# Editing a minibinder against a Pseudomonas AMP-binding protein

The target, an AMP-binding protein from an unclassified Pseudomonas (possibly a single domain of it): AAGVGSDNIVPVCMERSVEMVVALLGIVHAGAAWLPLDPELPTTRLAFLIEDADAKVTLTQAQWLSRLPVGHQAWTLDALPQASA

The starting binder, a 72-residue minibinder with three helices: MDEELYQKMVDAIKRMVKAGIINLDEMRRRIKRSREKILKVLKNHPEDYEAFEEQLELVMELLDEAREELKQ

A model of the two together, with the target as the first chain:
């Protein structure tokens, strides 16, 4: 966990939503930077951006998981409630 | 943007602040620093930079609105 947030870029492949905002703020809270990935972009374009950013993990939604490069680490936030806060 | 969605986003931010998960002033500072990091990555990708700036502007507006609503 230490060091994950200071220079890391975490792509966010989500449609505009409350989940998206929570993801962006969580990334920034951890000290990282977000990179938007339009889920409608061609897969080769998404892969290029992920590689160019040297991204270790992408936050996404279940419906967009198949859009991401094979083998790339992706996490989903689709079902996580904010009410616990 | 749908006004209902916008308000839901503002409400989520307010809940995070009330729960002590985030601090609005610290989030604004961190967002500004992250902009500098992203600009270096996106210097050769102007349309992707536009998307980032749109999301950044949205988040900054949401933080401002949440701050105003919390004053009430």
């Amino acid at each position: 966990a230490a060091g994950v947030g200071s220079d890391n870029i975490v792509p966010v492949c989500m449609e505009r939503s409350v989940e998206m905002v929570v993801a962006l703020l969580g990334i920034v809270h951890a000290g990282a930077a977000w990179l938007p990935l339009d889920p409608e972009l061609p897969t080769t374009r998404l892969a290029f951006l992920i590689e160019d950013a040297d991204a270790k993990v992408t936050l996404t939604q279940a419906q967009w998981l198949s859009r991401l490069p094979v083998g790339h680490q992706a996490w989903t936030l689709d079902a996580l409630p904010q009410a616990s806060a | 943007m749908d006004e209902e969605l916008y308000q839901k986003m503002v409400d989520a931010i307010k809940r995070m602040v009330k729960a002590g998960i985030i601090n609005l002033d610290e989030m604004r500072r961190r967002i500004k620093r992250s902009r500098e990091k992203i600009l270096k990555v996106l210097k050769n990708h102007p349309e992707d930079y536009e998307a980032f700036e749109e999301q950044l502007e949205l988040v900054m507006e949401l933080l401002d609105e949440a701050r105003e609503e919390l004053k009430q």

The target site combines a helical face (V18, V21, L24, L25, V28, H29) with nonpolar strand residues (I9, A33, W34, L35, P36). Charged D7, R16, D38, R45 and D52 lie around them. All structures here are modelled, and every verdict on binding comes from a prediction about the interface, not an experiment.

Each design is compared with the parent sequence, the best so far, which changes only when edits are said to be kept. Edits always refer to the binder, and target residues are marked as such.

## The helical face and neighbouring strands

Q: In helix 1, I13 rests on target V21 and L25, while K8 and A12 graze target V18. What does K8→R/A12→G/I13→R do?

A: It is predicted to destabilize the complex severely, leaving no reliable pose to inspect. Arginine at 13 would bring charge onto a nonpolar patch and glycine may weaken the helix, but the causes cannot be separated.

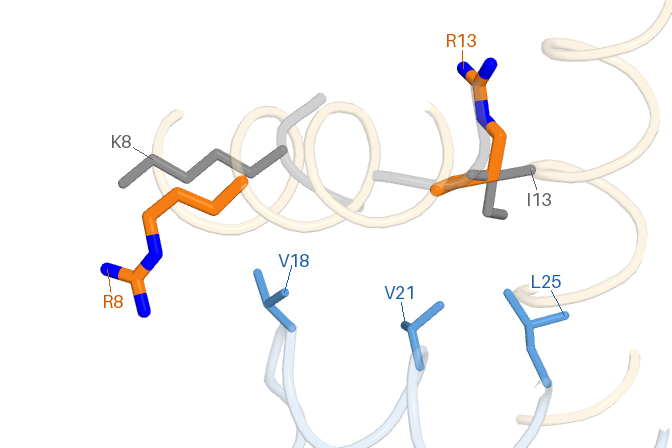
I13→R and K8→R near target V18, V21 and L25, with old side chains gray, new ones orange and target residues blue. Throughout, dashed lines are the polar contacts of just the one model drawn; only those that persist from model to model count as bonds in the text.

Q: Loop residue I21 brushes target H29. In helix 2, I31 meets target V28 and W34, and I38 covers target I9 and A33 through L35. How does I21→L/I31→F/I38→V fare?

A: Computed binding holds level. F31 also reaches target L24 and L25, and L21 makes a backbone hydrogen bond to target H29, but the shorter V38 hardly reaches the strands. Gains and losses may cancel.

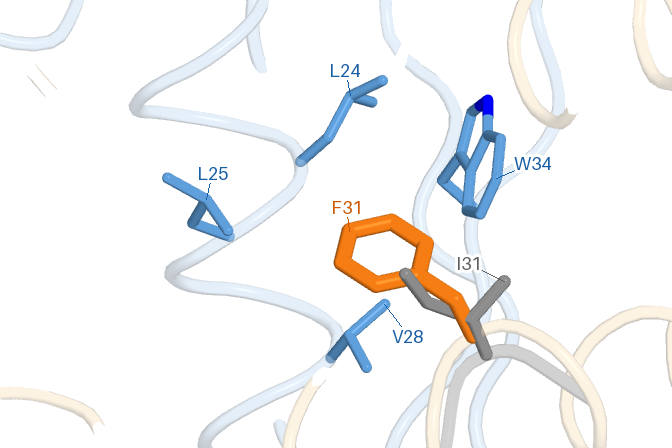
I31→F with target L24, L25, V28 and W34.

Q: Near I31, M27 lies on target L25, V28 and H29. K37 touches target D7 and A33 and hydrogen-bonds to the target G31 backbone. What follows from M27→S/I31→Y/K37→H?

A: Computed binding goes down. S27 hydrogen-bonds to target H29 and Y31 to the target L25 backbone, but methionine's packing and lysine's hydrogen bond vanish. The new polar contacts probably fail to repay those losses.

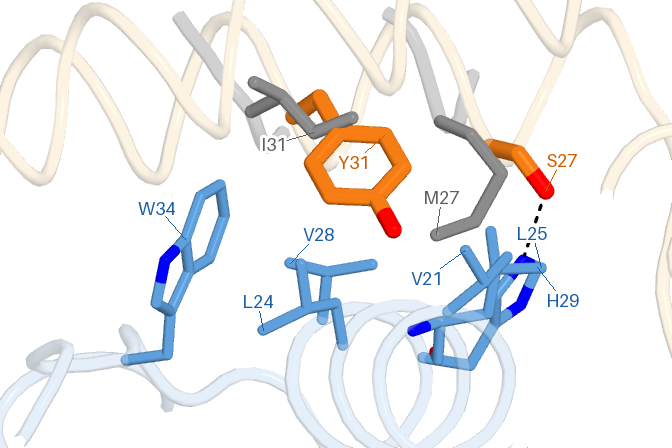
I31→Y and M27→S with target V21, L24, L25, V28, H29 and W34.

Q: F52, in helix 3, sits against target W34 and P36. What is the effect of F52→Q?

A: Predicted stability is essentially unchanged. Q52 retains target P36 but leaves target W34, whose backbone gains a hydrogen bond from binder S34. That may offset the missing ring.

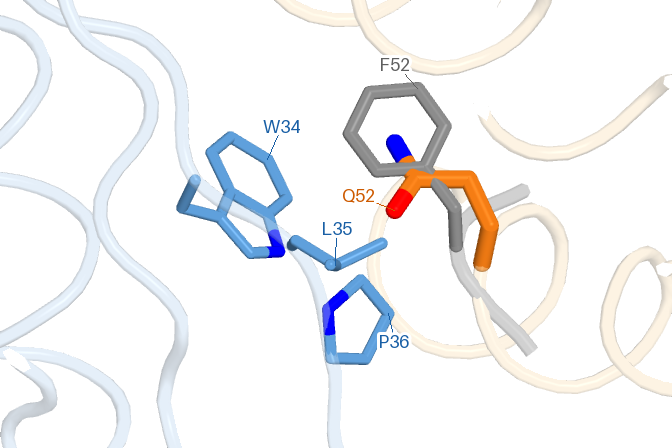
F52→Q with target W34, L35 and P36.

Q: I31 contacts target V28 and W34. What does I31→V do alone?

A: Computed binding stays put. Valine reaches the same residues, so isoleucine's extra carbon seems dispensable.

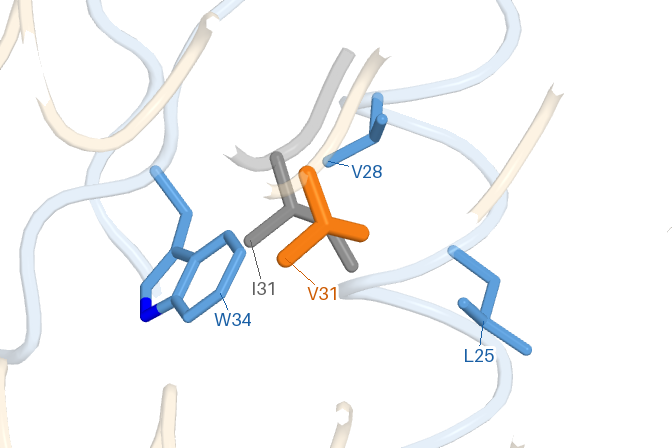
I31→V with target L25, V28 and W34.

## The edges of the site

Q: L5, in helix 1, touches target R16 and S17, and L42, in helix 2, touches target L35. Loop residue H45 lies on target F48 and L49 and hydrogen-bonds to target D52. What about L5→S/L42→V/H45→Y?

A: The predicted complex is about as stable as before. S5 loses steady contact, V42 only skims target L35, and Y45 gives up the hydrogen bond while packing on target R45 and F48. Binder A51 settles onto target P36, perhaps compensating.

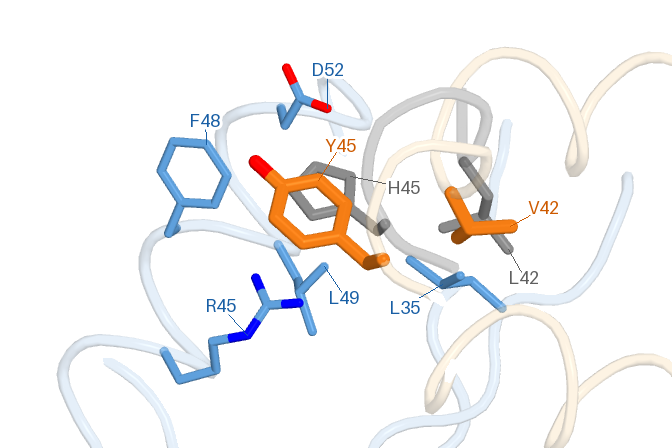
H45→Y and L42→V with target L35, R45, F48, L49 and D52.

Q: How does L5→A, at that contact with target R16 and S17, compare with the parent sequence?

A: There is no real shift in computed binding. Alanine merely grazes target V18, suggesting that leucine's packing here contributes little.

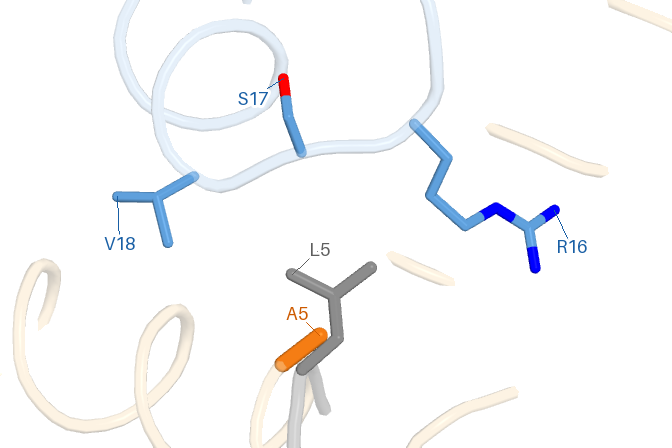
L5→A with target R16, S17 and V18.

Q: M1, at the N-terminus, and L58, in helix 3, both touch target R16, while I13 covers target V21 and L25. What does M1→D/I13→Y/L58→F do?

A: This design is predicted to destabilize the complex. D1 has no steady contact, Y13 keeps isoleucine's partners and F58 adds target M20. Helix 2 loses packing on target V28, H29 and A33, so the bulkier rings may shift the binder, though no one edit can be blamed.

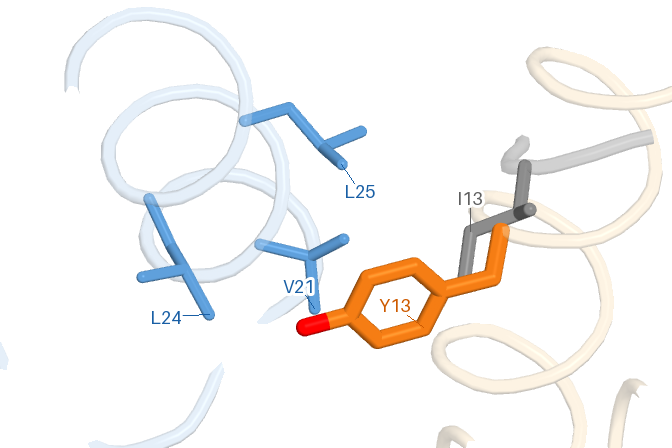
I13→Y with target V21, L24 and L25.

Q: Y49 and R67, in helix 3, have no steady target contact, whereas I31 meets target V28 and W34. What comes of I31→V/Y49→K/R67→Q?

A: Computed binding is much the same. V31 keeps its partners, and K49 and Q67 stay clear of the target, which probably explains the indifference.

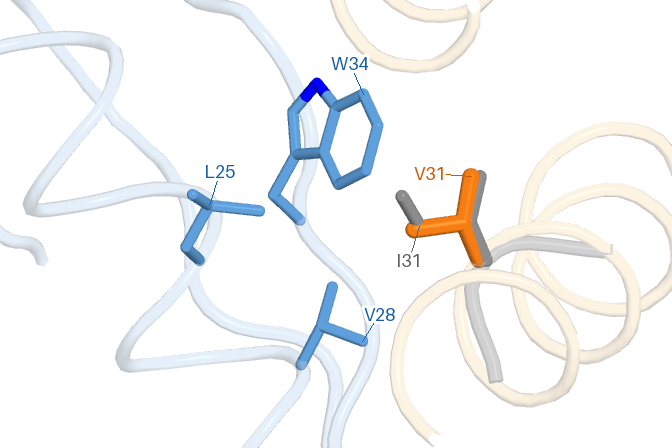
I31→V with target L25, V28 and W34.

## Around the target's strands

Q: A51, in helix 3, only just reaches target P36. What happens with A51→L?

A: Computed binding goes up, and the edit is kept. Leucine packs against target P36 and D38, apparently filling space that alanine leaves open, although helix 2 gives up some strand contacts.

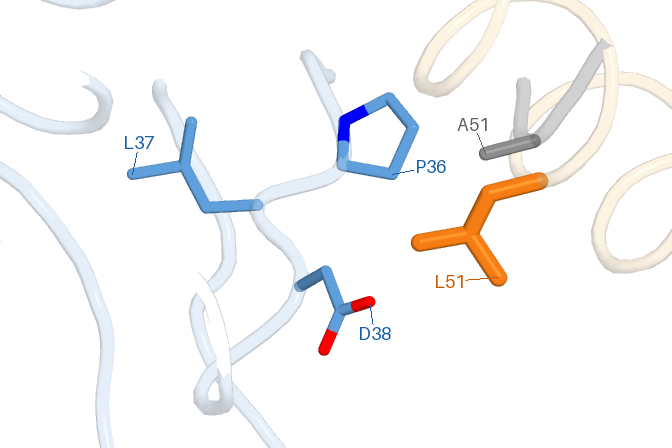
A51→L with target P36, L37 and D38.

Q: In the new parent sequence, V41 of helix 2 makes glancing contact with target I9 and D52. What does V41→F do?

A: The edit is predicted to stabilize the complex and is kept. The ring lies on target I9, L35, D52 and A53, probably burying a largely nonpolar patch that valine is too short to cover. Binder L42 loses its packing on target L35.

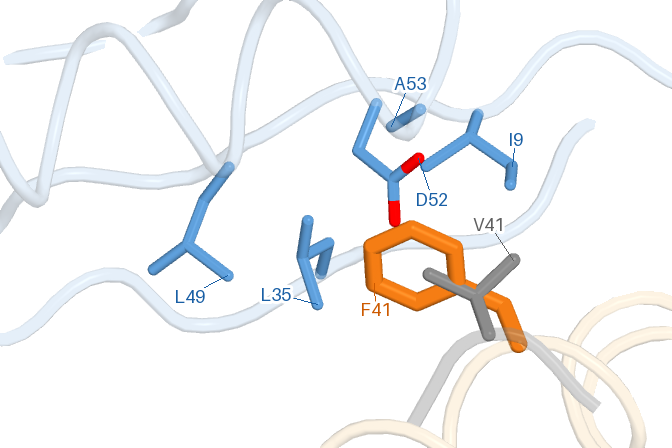
V41→F with target I9, L35, L49, D52 and A53.

Q: Back in the loop, I21 skims target H29. What does I21→L do alone?

A: Computed binding hardly moves. Leucine is just as peripheral, so swapping these similar side chains changes little.

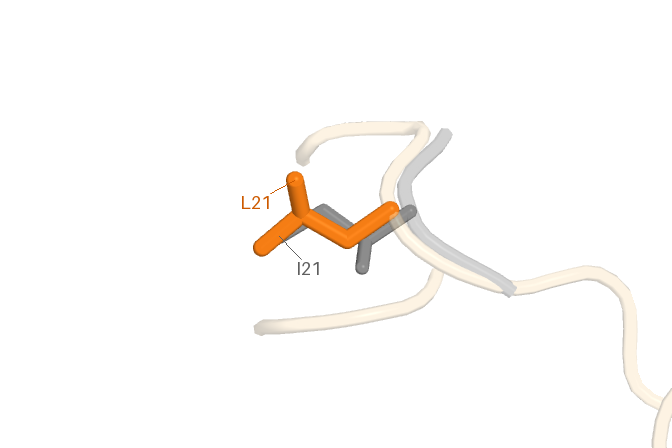
I21→L, with no target residue close enough to be drawn.

Q: I31 now rests on target V28. In helix 3, E47 grazes target R45 and L56 meets target W34. How does I31→V/E47→D/L56→V fare?

A: Computed binding falls. All three keep their partners and V31 adds target W34, so the contacts don't explain it. Since I31→V was harmless earlier, suspicion falls on the other edits: aspartate and valine both favor helices less than the residues they replace.

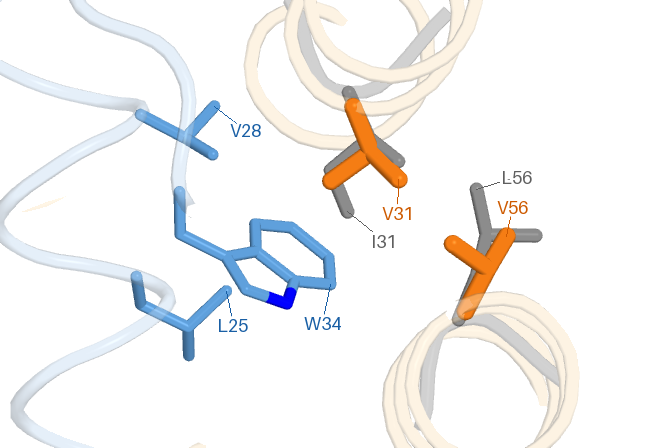
I31→V and L56→V with target L25, V28 and W34.

Q: N44, ending helix 2, has no steady target contact. D48, in helix 3, lies against target L35 and L49, and I31 against target V28. What is the result of I31→V/N44→K/D48→A?

A: Together they are predicted to stabilize the complex, and all three are kept. K44 forms a salt bridge with target D52, A48 lightly touches target L35 and P36, and V31 stays on target V28. Adding a charge pair and removing a carboxylate from beside leucines could both help, but neither is tested alone.

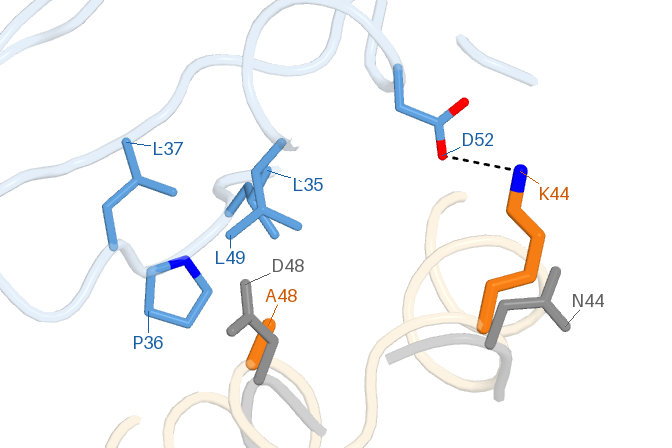
D48→A and N44→K with target L35, P36, L37, L49 and D52.

Q: A48 brushes target L35 and P36, and F52 covers target W34 and P36. Q55, also in helix 3, touches target M20, L24 and W34, hydrogen-bonding to the last. What does A48→E/F52→W/Q55→N do?

A: The predicted complex is less stable. W52 gains a hydrogen bond to the target W34 backbone, but the shorter N55 loses glutamine's bond and its reach to target M20. E48 also returns an acid to target L35 and L49. Either of these could account for the drop.

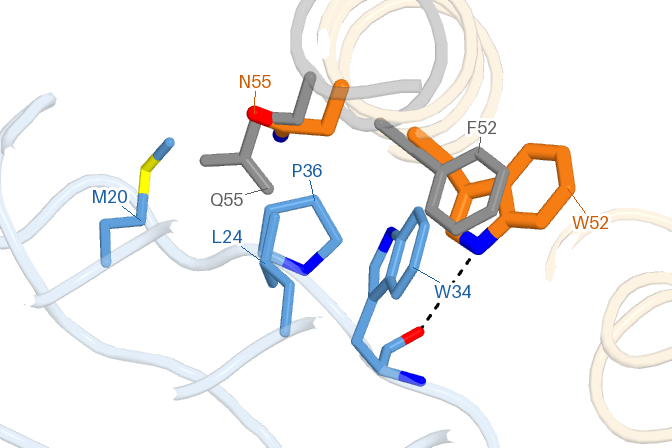
Q55→N and F52→W with target M20, L24, W34 and P36.

## Helix 2 and its neighbours

Q: M27 lies across target L25, V28 and H29. S34, in helix 2, touches target V28 and hydrogen-bonds to the target A32 backbone. F52 still meets target W34 and P36. What about M27→I/S34→G/F52→Y?

A: Computed binding stays roughly even. I27 lets go of target L25, G34 loses the hydrogen bond, and Y52 retains phenylalanine's partners. New packing by binder R30 on target V28 and H29 may make up the difference.

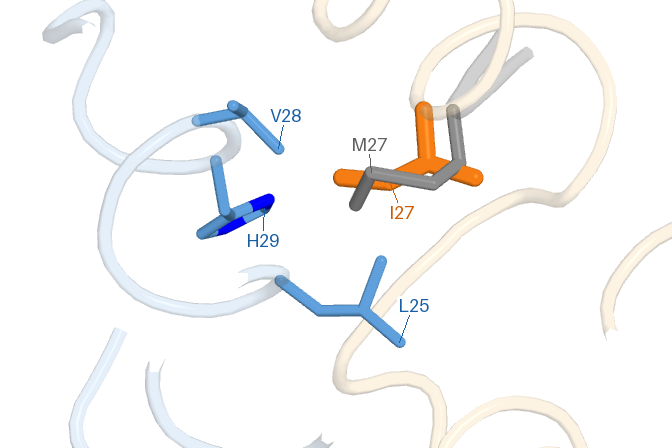
M27→I with target L25, V28 and H29.

Q: A48 sits just within reach of target L35 and P36. What is the effect of A48→V?

A: Predicted stability is about equal. Valine packs on target L35, P36 and L49 without clear benefit, so either small nonpolar residue seems to suit.

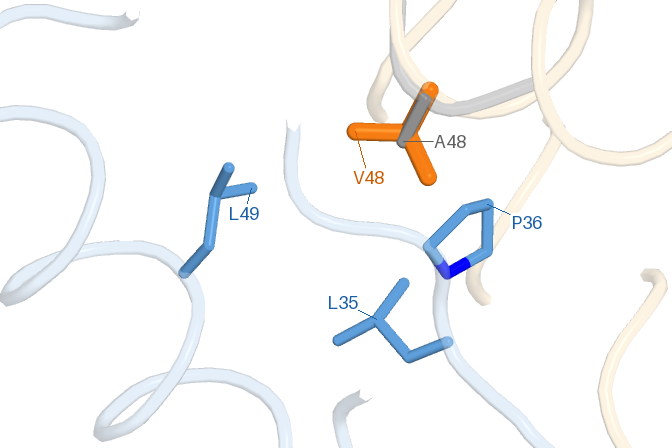
A48→V with target L35, P36 and L49.

Q: S34 offers its hydrogen bond to the target A32 backbone and rests on target V28. What does S34→A do?

A: Computed binding is effectively unaltered. Alanine packs on target A33 instead, suggesting that the hydrogen bond is expendable.

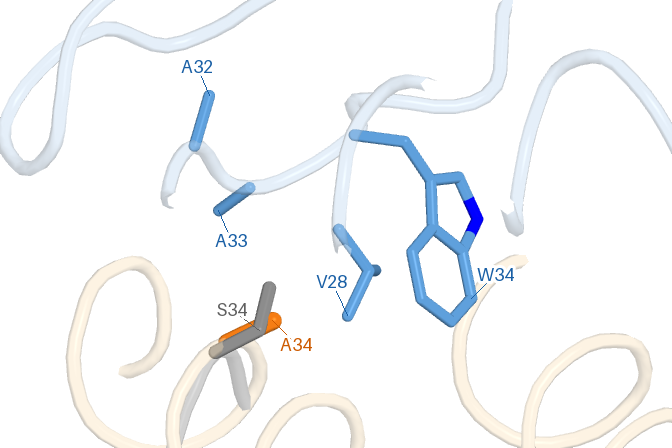
S34→A with target V28, A32, A33 and W34.

Q: L42 now only grazes target L35. How does L42→H compare?

A: It is predicted to destabilize the complex. Histidine packs on target L35, but binder I38 loses that residue and binder L51 loses target D38. A polar ring probably fits poorly here and displaces its neighbours.

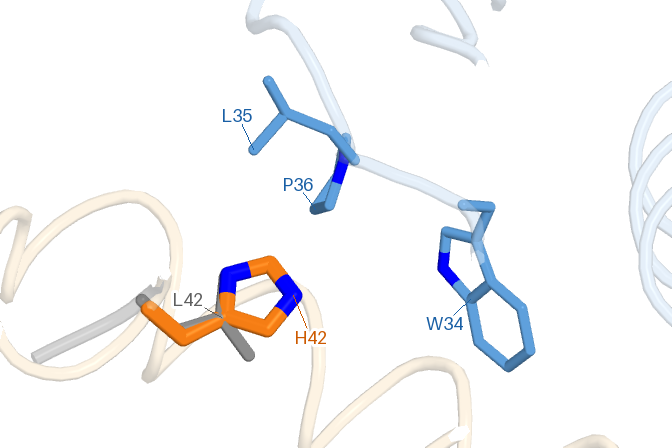
L42→H with target W34, L35 and P36.

## The complex as a whole

The best design carries I31→V/V41→F/N44→K/D48→A/A51→L, and its computed binding is far above that of the start.

Its sequence: MDEELYQKMVDAIKRMVKAGIINLDEMRRRVKRSREKILKFLKKHPEAYELFEEQLELVMELLDEAREELKQ

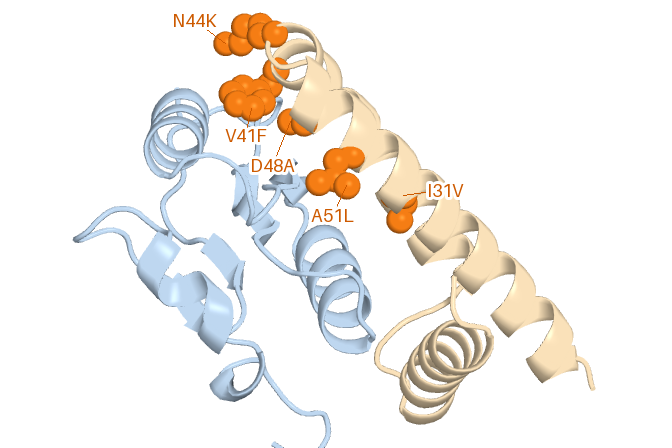
The whole final complex, with the target pale blue, the binder pale orange and side chains that differ from the start as orange spheres.

The predictions favor nonpolar coverage of the target's strands. The clearest cases, each isolated, are phenylalanine at binder 41, over target I9, L35 and A53, and leucine at 51, on target P36. They also favor, as part of a combined edit, lysine at 44 facing target D52 and a small nonpolar residue at 48.

Binder M9, I13, M27 and V31 cover the helical face, while I38, F52, Q55 and L56 meet the strands, with Q55 hydrogen-bonding to target W34. Binder K37 and E47 pair with target D7 and R45. Positions 5, 21, 31, 34 and 52 tolerate some variation.

The predictions argue against histidine at 42. Less certainly, since these edits came in groups, they disfavor arginine or tyrosine at 13, serine at 27, an acid at 48, and shorter side chains at 55 and 56.